# Changing a nanobody's interface with a bacterial Rieske protein

The target is a bacterial Rieske domain-containing protein, possibly one domain of a longer chain.

Target sequence: MSDSAPRTRRAWPVAKVDEIPRGGRKVVEVAGRSVGVFNINGTFVAALNVCPHEGAPVCLGRVAGTTLPSSPGEFRWGREGEILTCPWHGWEFDLLTGRALADRRKRLRLYPVTVEDDTIFVTI

The site combines a nonpolar patch (Pro57, Leu60, Pro87 and Trp88) with strand residues Val27 and Ser34 and a loop carrying Asn49, Val50 and Gly55. Its charged residues include Arg25, Glu54 and Arg62.

Starting nanobody: EVQLVESGGGLVQPGGSLRLSCAASGRTSGIDFMAWYRQAPGKGRELVAGILSGGTANYADSVKGRFTISRDNAKNTLYLQMNSLRPEDTAVYYCVAIDKSREVTSLRDPSAYDYWGQGTLVTVSS

Here is the predicted structure of the unmutated complex.
């Protein structure tokens, strides 16, 4: 039975809401793909576990903040819990949009996420 | 709880080829990313290539174009095809894997890997 039928995508159950607390993630296999499901301050985001730079398992990386623009000699930190850092070359990605911070033309592949009856679904 | 066993190492002349295999057993359902590490005499361990369960691969710059990583998920087996071998490729090669639950700062840090095989020796010499 093939999930790759033309023009049809499916919503796949991947976890219960309580399995992924705020700031957490879970890496799952969905329709033959490795997918990271993140809880970003109550919003669930699903991303393909492939870094668009060099193909590394990006969703194993650290989720934290990033440095913000500042004056010389100053250090500013922000966006805590929104930035995924690829563990290969250190590329930072905005999880909410998928875009790399250094090169907006590169982005994570994001998938639609829905929640029904405490179950998180990812559409692929 | 996961066992990794490498095979296929040996002696080969420069320019030659070898194919390494790694059989995984035990609780393999928790494994998504598998890789090959190597340690040359007198050197530190370095990541050679890695591959996700979906087949997407990544390579160290030193082996791009010469080495190909692949996996057979049905057999829980990881492969490394090594072509155009050079004396500097001489090393003990290790099969490694990361548990899906890990948060990893760097794939180049050997401490990121939960499971290590015992290694197979590859010698490239005239």
């Amino acid at each position: 039975m093939s999930d790759s039928a033309p023009r049809t995508r499916r919503a796949w159950p991947v976890a219960k809401v309580d399995e992924i607390p705020r700031g957490g993630r879970k890496v799952v296999e969905v329709a033959g793909r490795s997918v990271g499901v993140f809880n970003i301050n109550g919003t669930f985001v699903a991303a393909l576990n492939v870094c668009p730079h060099e193909g590394a398992p990006v969703c194993l990386g650290r989720v934290a903040g990033t440095t913000l623009p500042s004056s010389p000699g100053e250090f500013r930190w922000g966006r805590e819990g929104e930035i995924l850092t690829c563990p290969w070359h250190g590329w930072e990605f905005d999880l909410l949009t998928g875009r790399a911070l250094a090169d907006r033309r590169k982005r994570l592949r994001l998938y639609p996420v829905t929640v029904e009856d405490d179950t998180i679904f990812v559409t692929i | 709880e996961v066992q990794l066993v490498e095979s296929g190492g040996g002696l080969v002349q420069p320019g030659g080829s070898l194919r390494l295999s790694c059989a995984a057993s035990g609780r393999t359902s928790g494994i998504d990313f598998m890789a090959w590490y190597r340690q040359a005499p007198g050197k530190g361990r370095e990541l050679v290539a890695g591959i996700l369960s979906g087949g997407t691969a990544n390579y160290a710059d030193s082996v791009k174009g010469r080495f190909t990583i692949s996996r057979d998920n049905a057999k829980n087996t990881l492969y490394l095809q090594m072509n155009s071998l050079r004396p500097e490729d001489t090393a003990v090669y290790y099969c490694v894997a990361i548990d899906k639950s890990r948060e990893v700062t760097s794939l180049r840090d050997p401490s990121a890997y939960d499971y290590w095989g015992q290694g197979t020796l590859v010698t490239v010499s005239s």

Numbering is sequential along each chain, with no antibody scheme. In the binder's CDR3, Val104 and Leu107 form backbone hydrogen bonds with target Leu60 and Pro87, respectively. Each variant is compared with its parent sequence, the best design so far. All structures and binding effects here are inferred by computation, not observed experimentally.

## 1. G54N + S106R + L107D + R108S

Predicted binding is far weaker with G54N + S106R + L107D + R108S, and the binder cannot be placed reliably. In the parent sequence, Leu107 lies against target Pro57, Pro87 and Trp88, while Arg108 hydrogen-bonds to target Trp88 and His89. Aspartate probably suits that nonpolar patch poorly, although its effect is not isolated.

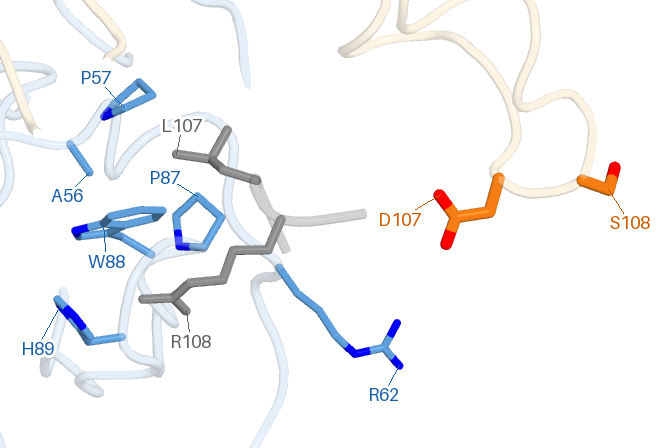
L107D and R108S overlaid on the parent pose near target Pro57, Pro87 and Trp88, with old side chains gray, new ones orange and target residues blue. These views use one predicted model apiece and draw its polar contacts as dashes; the discussion ignores those that don't recur across predictions.

## 2. L52N

L52N strengthens predicted binding and is carried forward. In CDR2, leucine rested against target Asn49 and Pro57; asparagine meets target Ser34 and hydrogen-bonds to the Asn49 backbone. Satisfying that backbone group plausibly helps, as may new contacts from binder Asp32, Phe33 and Asn58 to target Val27, Leu60 and Ala56, respectively.

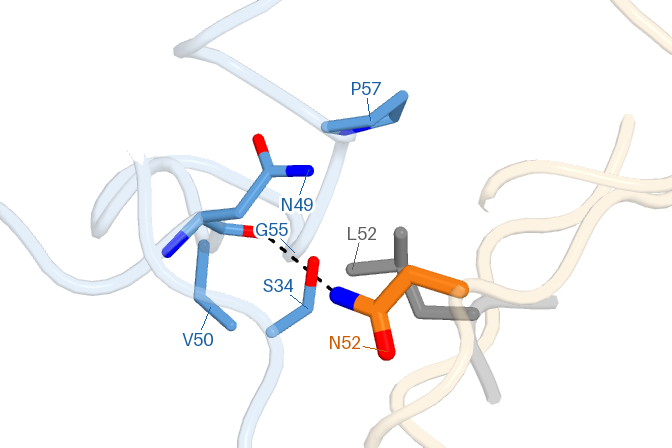
L52N beside target Ser34, Asn49 and Pro57.

## 3. D32S + N52S + K100A + T105W

With D32S + N52S + K100A + T105W, predicted binding falls sharply and no dependable complex emerges. Binder Asp32 and Asn52 had hydrogen-bonded to target Ser34 and Asn49, which serines may be too short to reach. Binder Lys100 and Thr105 made only glancing contact, but their replacements could also contribute.

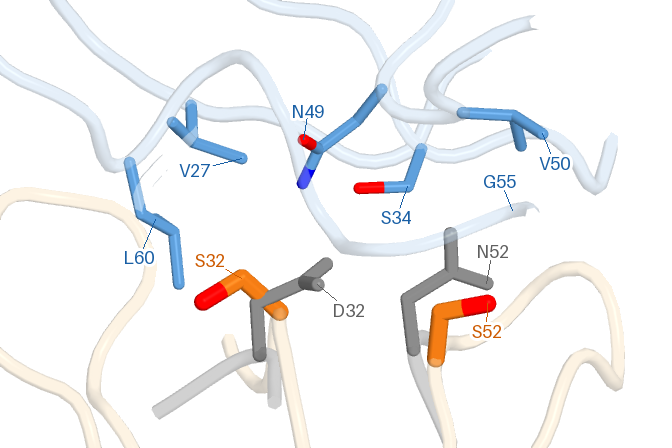
D32S and N52S near target Val27, Ser34 and Asn49.

## 4. G54Y + V104L

G54Y + V104L makes predicted binding much weaker, leaving the binder's placement uncertain. Binder Gly54 had skimmed target Gly32, Arg33 and Ser34, and Val104 fitted against target Leu60 and Pro87. Both changes add bulk, so crowding at either spot is possible.

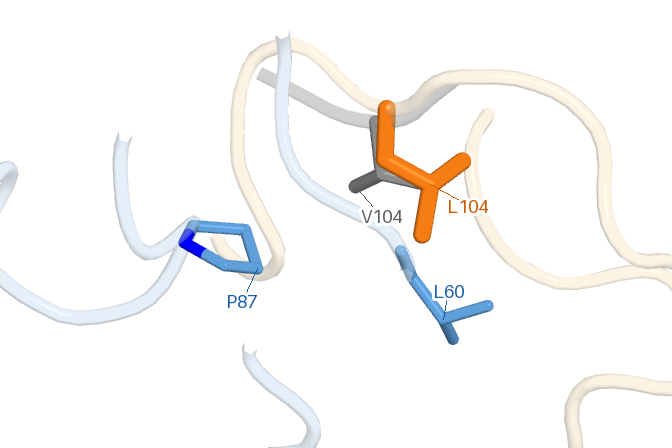
V104L with target Leu60 and Pro87.

## 5. T56L + E103D + V104M + R108F

The variant T56L + E103D + V104M + R108F is predicted to bind far more weakly. It alters binder Thr56 at target Val50 and Gly55, along with the CDR3 residues engaging target Arg25, Leu60 and Trp88. Without a trustworthy model of the new complex, the damage cannot be located.

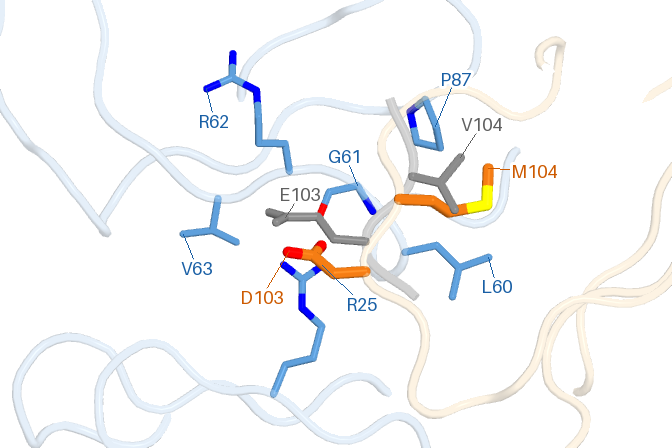
E103D and V104M overlaid on the parent pose near target Arg25, Leu60 and Arg62.

## 6. T105D

T105D leaves predicted binding essentially unchanged, so the parent sequence stays. Threonine grazed target Pro87, and aspartate grazes both Pro87 and Arg62 without forming a salt bridge. Binder Ile98 picks up target Leu60, to no evident benefit.

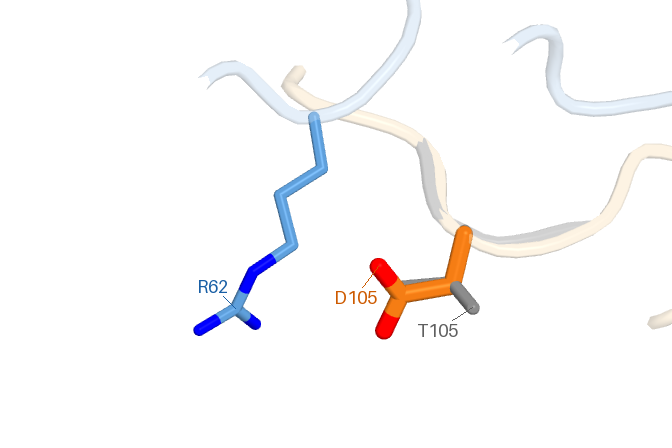
T105D beside target Arg62.

## 7. N52Y + T56S

Predicted binding is much weaker for N52Y + T56S, which has no reliable bound arrangement. Tyrosine replaces the compact amide that bonded to the target's Asn49 backbone, and serine removes a methyl group near target Val50 and Gly55. Either could disturb the fit of CDR2.

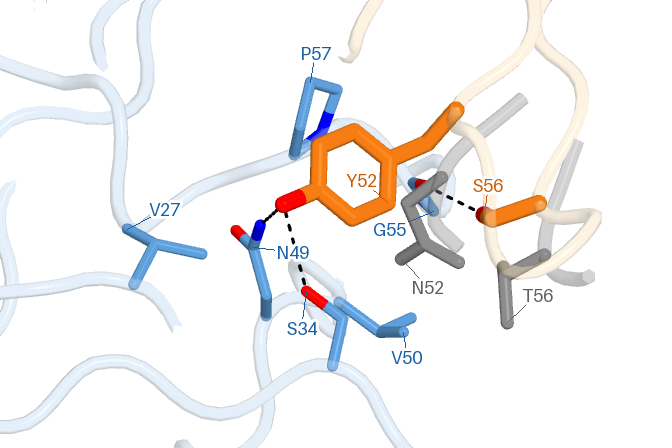
N52Y and T56S near target Asn49, Val50 and Gly55.

## 8. D32S + N52Y

D32S + N52Y greatly weakens predicted binding. The tyrosine spreads across target Val27, Ser34, Asn49, Pro57 and Leu60 but lacks asparagine's hydrogen bond. Binder Ser32 makes no lasting contact, and Thr56 loses target Val50. Broader packing apparently does not repay the lost interactions.

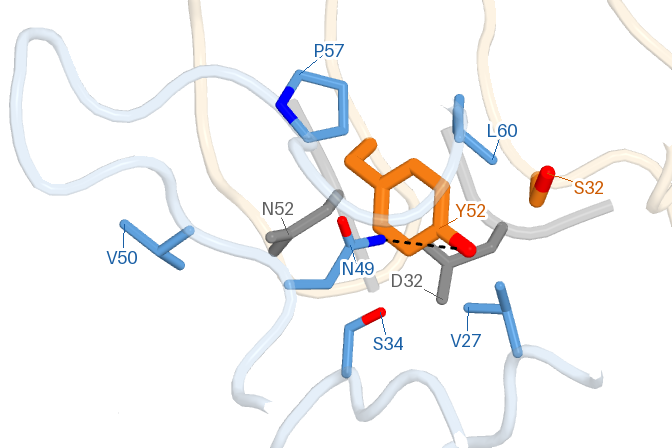
N52Y and D32S among target Val27, Ser34, Asn49 and Pro57.

## 9. D32L

Predicted binding holds level with D32L, which is not kept. Leucine retains contact with target Val27 but gives up the hydrogen bond to Ser34. Binder Phe33 loses target Leu60, while binder Ser101 gains a hydrogen bond to the target's Val27 backbone, perhaps in compensation.

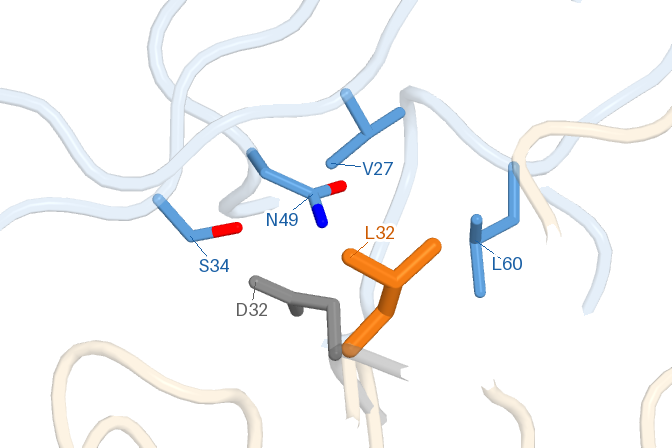
D32L beside target Val27 and Ser34.

## 10. D32N + K100L

D32N + K100L gives weaker predicted binding. Binder Asn32 still meets target Val27 but does not bond to Ser34, and Leu100 loses lysine's faint contact with target Val27. Since D32L shed the same hydrogen bond without penalty, that loss is an incomplete explanation.

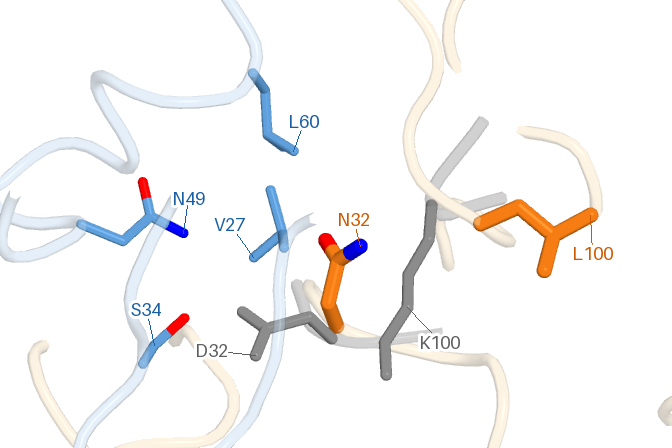
D32N and K100L near target Val27 and Ser34.

## 11. F33Y + N52I

Predicted binding is stronger with F33Y + N52I, which becomes the parent sequence. Binder Ile52 trades the hydrogen bond for nonpolar contact with target Val50 and Pro57, a reasonable match for its branched side chain. Binder Tyr33 keeps target Pro57 but loses Leu60, which binder Ile98 now covers, and Asp32 leaves target Val27. Neither change can be credited alone.

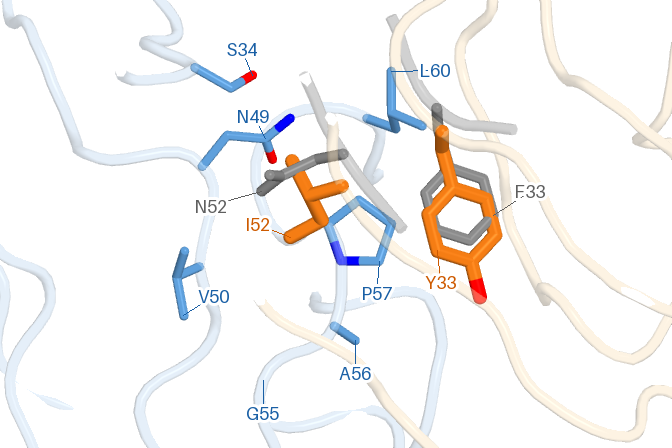
N52I and F33Y with target Val50, Pro57 and Leu60.

## 12. E103D

E103D weakens predicted binding. Aspartate preserves both the salt bridge to target Arg25 and the contact with Arg62, so its own contacts do not explain the result. The shorter side chain may shift the binder, since Ile52 loses target Val50 while Tyr33 gains target Leu60.

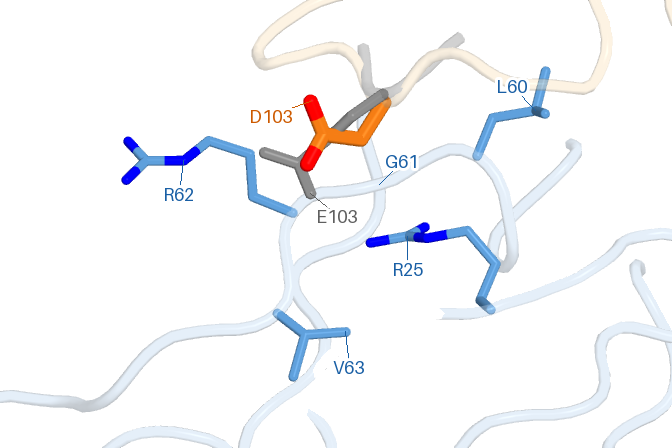
E103D near target Arg25 and Arg62.

## 13. Y33A + E103K + S106D + L107Y

For Y33A + E103K + S106D + L107Y, predicted binding is far weaker and the bound geometry is unresolved. The changes remove a ring from target Pro57, replace target Arg25's acidic partner with lysine, add charge near target Pro87 and enlarge the residue against target Trp88. Any of these could hurt.

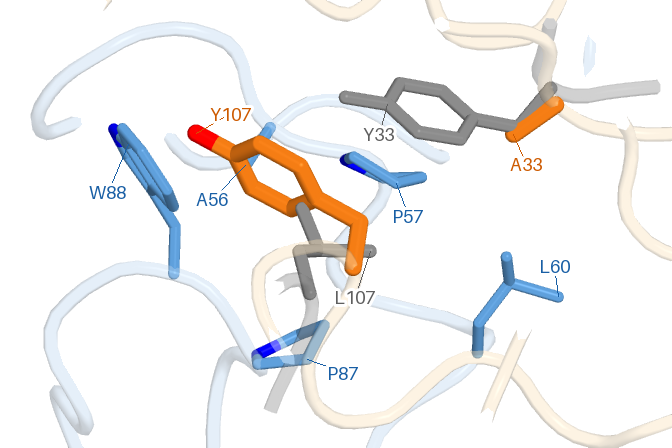
L107Y and Y33A overlaid on the parent pose near target Pro57, Pro87 and Trp88.

## 14. I52N + T56G + E103V + T105D

I52N + T56G + E103V + T105D yields stronger predicted binding, and all four changes are kept. Binder Asn52 recovers its bond to the target's Asn49 backbone, while Gly56 only brushes target Val50 and Gly55. Binder Tyr33 gains target Leu60, and Asp32 exchanges its bond to target Asn49 for contact with Val27.

Binder Val103 stays against target Arg62 but gives up the salt bridge to Arg25, while binder Asp105 forms one with Arg62. T105D alone was neutral, so any benefit may depend on context, perhaps on removing the nearby glutamate.

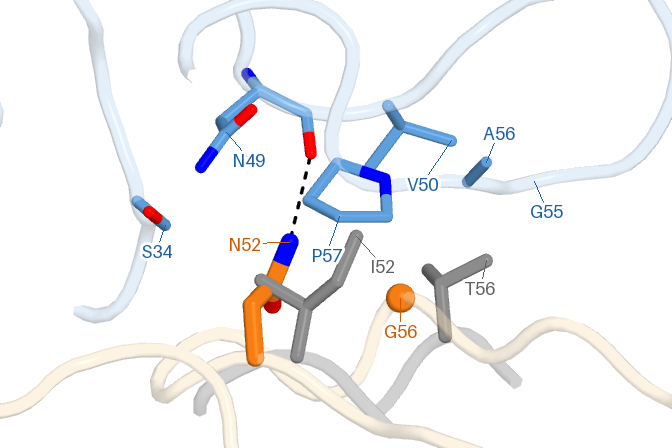
I52N and T56G beside target Ser34, Asn49, Val50 and Gly55.

## 15. Y33F + N52M

Predicted binding drops steeply with Y33F + N52M. Binder Phe33 keeps target Pro57 but loses Leu60, and Met52 lies against target Asn49 and Pro57 without a hydrogen bond. Binder Asp32 also loses target Val27. These losses seem to outweigh any relief from binder Asp61 no longer sitting near the like-charged target Glu54.

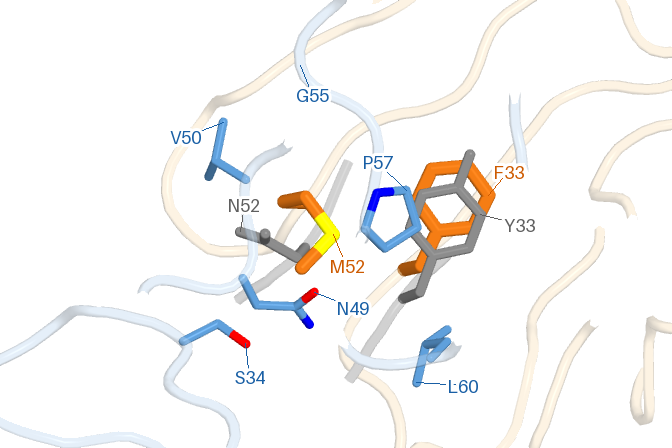
N52M and Y33F near target Asn49, Pro57 and Leu60.

## 16. D32Y + A57T + V104F + S106T

D32Y + A57T + V104F + S106T leaves predicted binding far weaker. Binder Tyr32 reaches target Val27 and Leu60 but drops the Ser34 hydrogen bond, and binder Asn52 also loses that serine. Binder Phe104 keeps its backbone bond to target Leu60 but loses Pro87, and both threonines remain peripheral. The two rings may distort the fit, despite a new contact between binder Val103 and target Arg25.

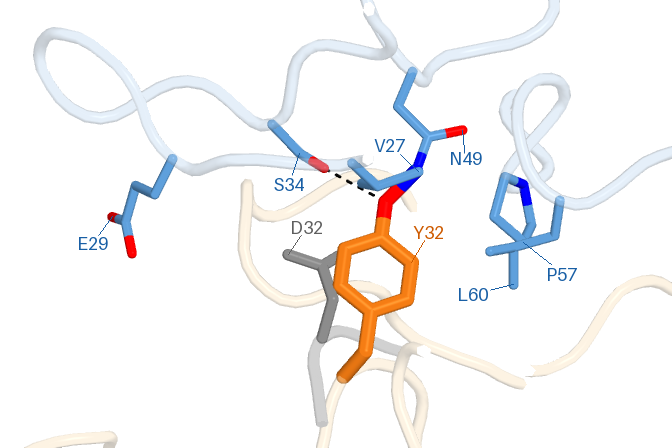
D32Y with target Val27, Ser34 and Leu60.

## What this target wants from a binder

The best design is variant 14, with far stronger predicted binding than the start. It carries F33Y + L52N + T56G + E103V + T105D.

Final sequence: EVQLVESGGGLVQPGGSLRLSCAASGRTSGIDYMAWYRQAPGKGRELVAGINSGGGANYADSVKGRFTISRDNAKNTLYLQMNSLRPEDTAVYYCVAIDKSRVVDSLRDPSAYDYWGQGTLVTVSS

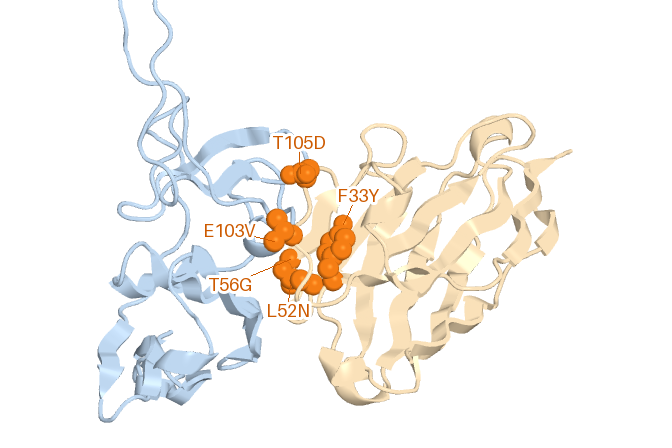
The final complex, with the target pale blue, the binder pale orange and side chains that differ from the start as orange spheres.

The predictions favor aliphatic Val104 and Leu107 in the binder, pairing backbones with target Leu60 and Pro87, with binder Leu47 and Arg108 against target Trp88. They also favor an aromatic residue at binder position 33, over target Pro57 and Leu60. At position 52, asparagine bonded to the target's Asn49 backbone has the clearest support, though isoleucine also does well alongside Tyr33. Position 32 accepts aspartate or leucine against target Val27. The preferred design pairs binder Lys64 with target Glu54, and binder Asp105 with target Arg62.

The predictions disfavor shortening binder Glu103 to aspartate. They also argue against larger residues at 104, tyrosine or methionine at 52, and replacing Leu107, although those changes appear only in combinations.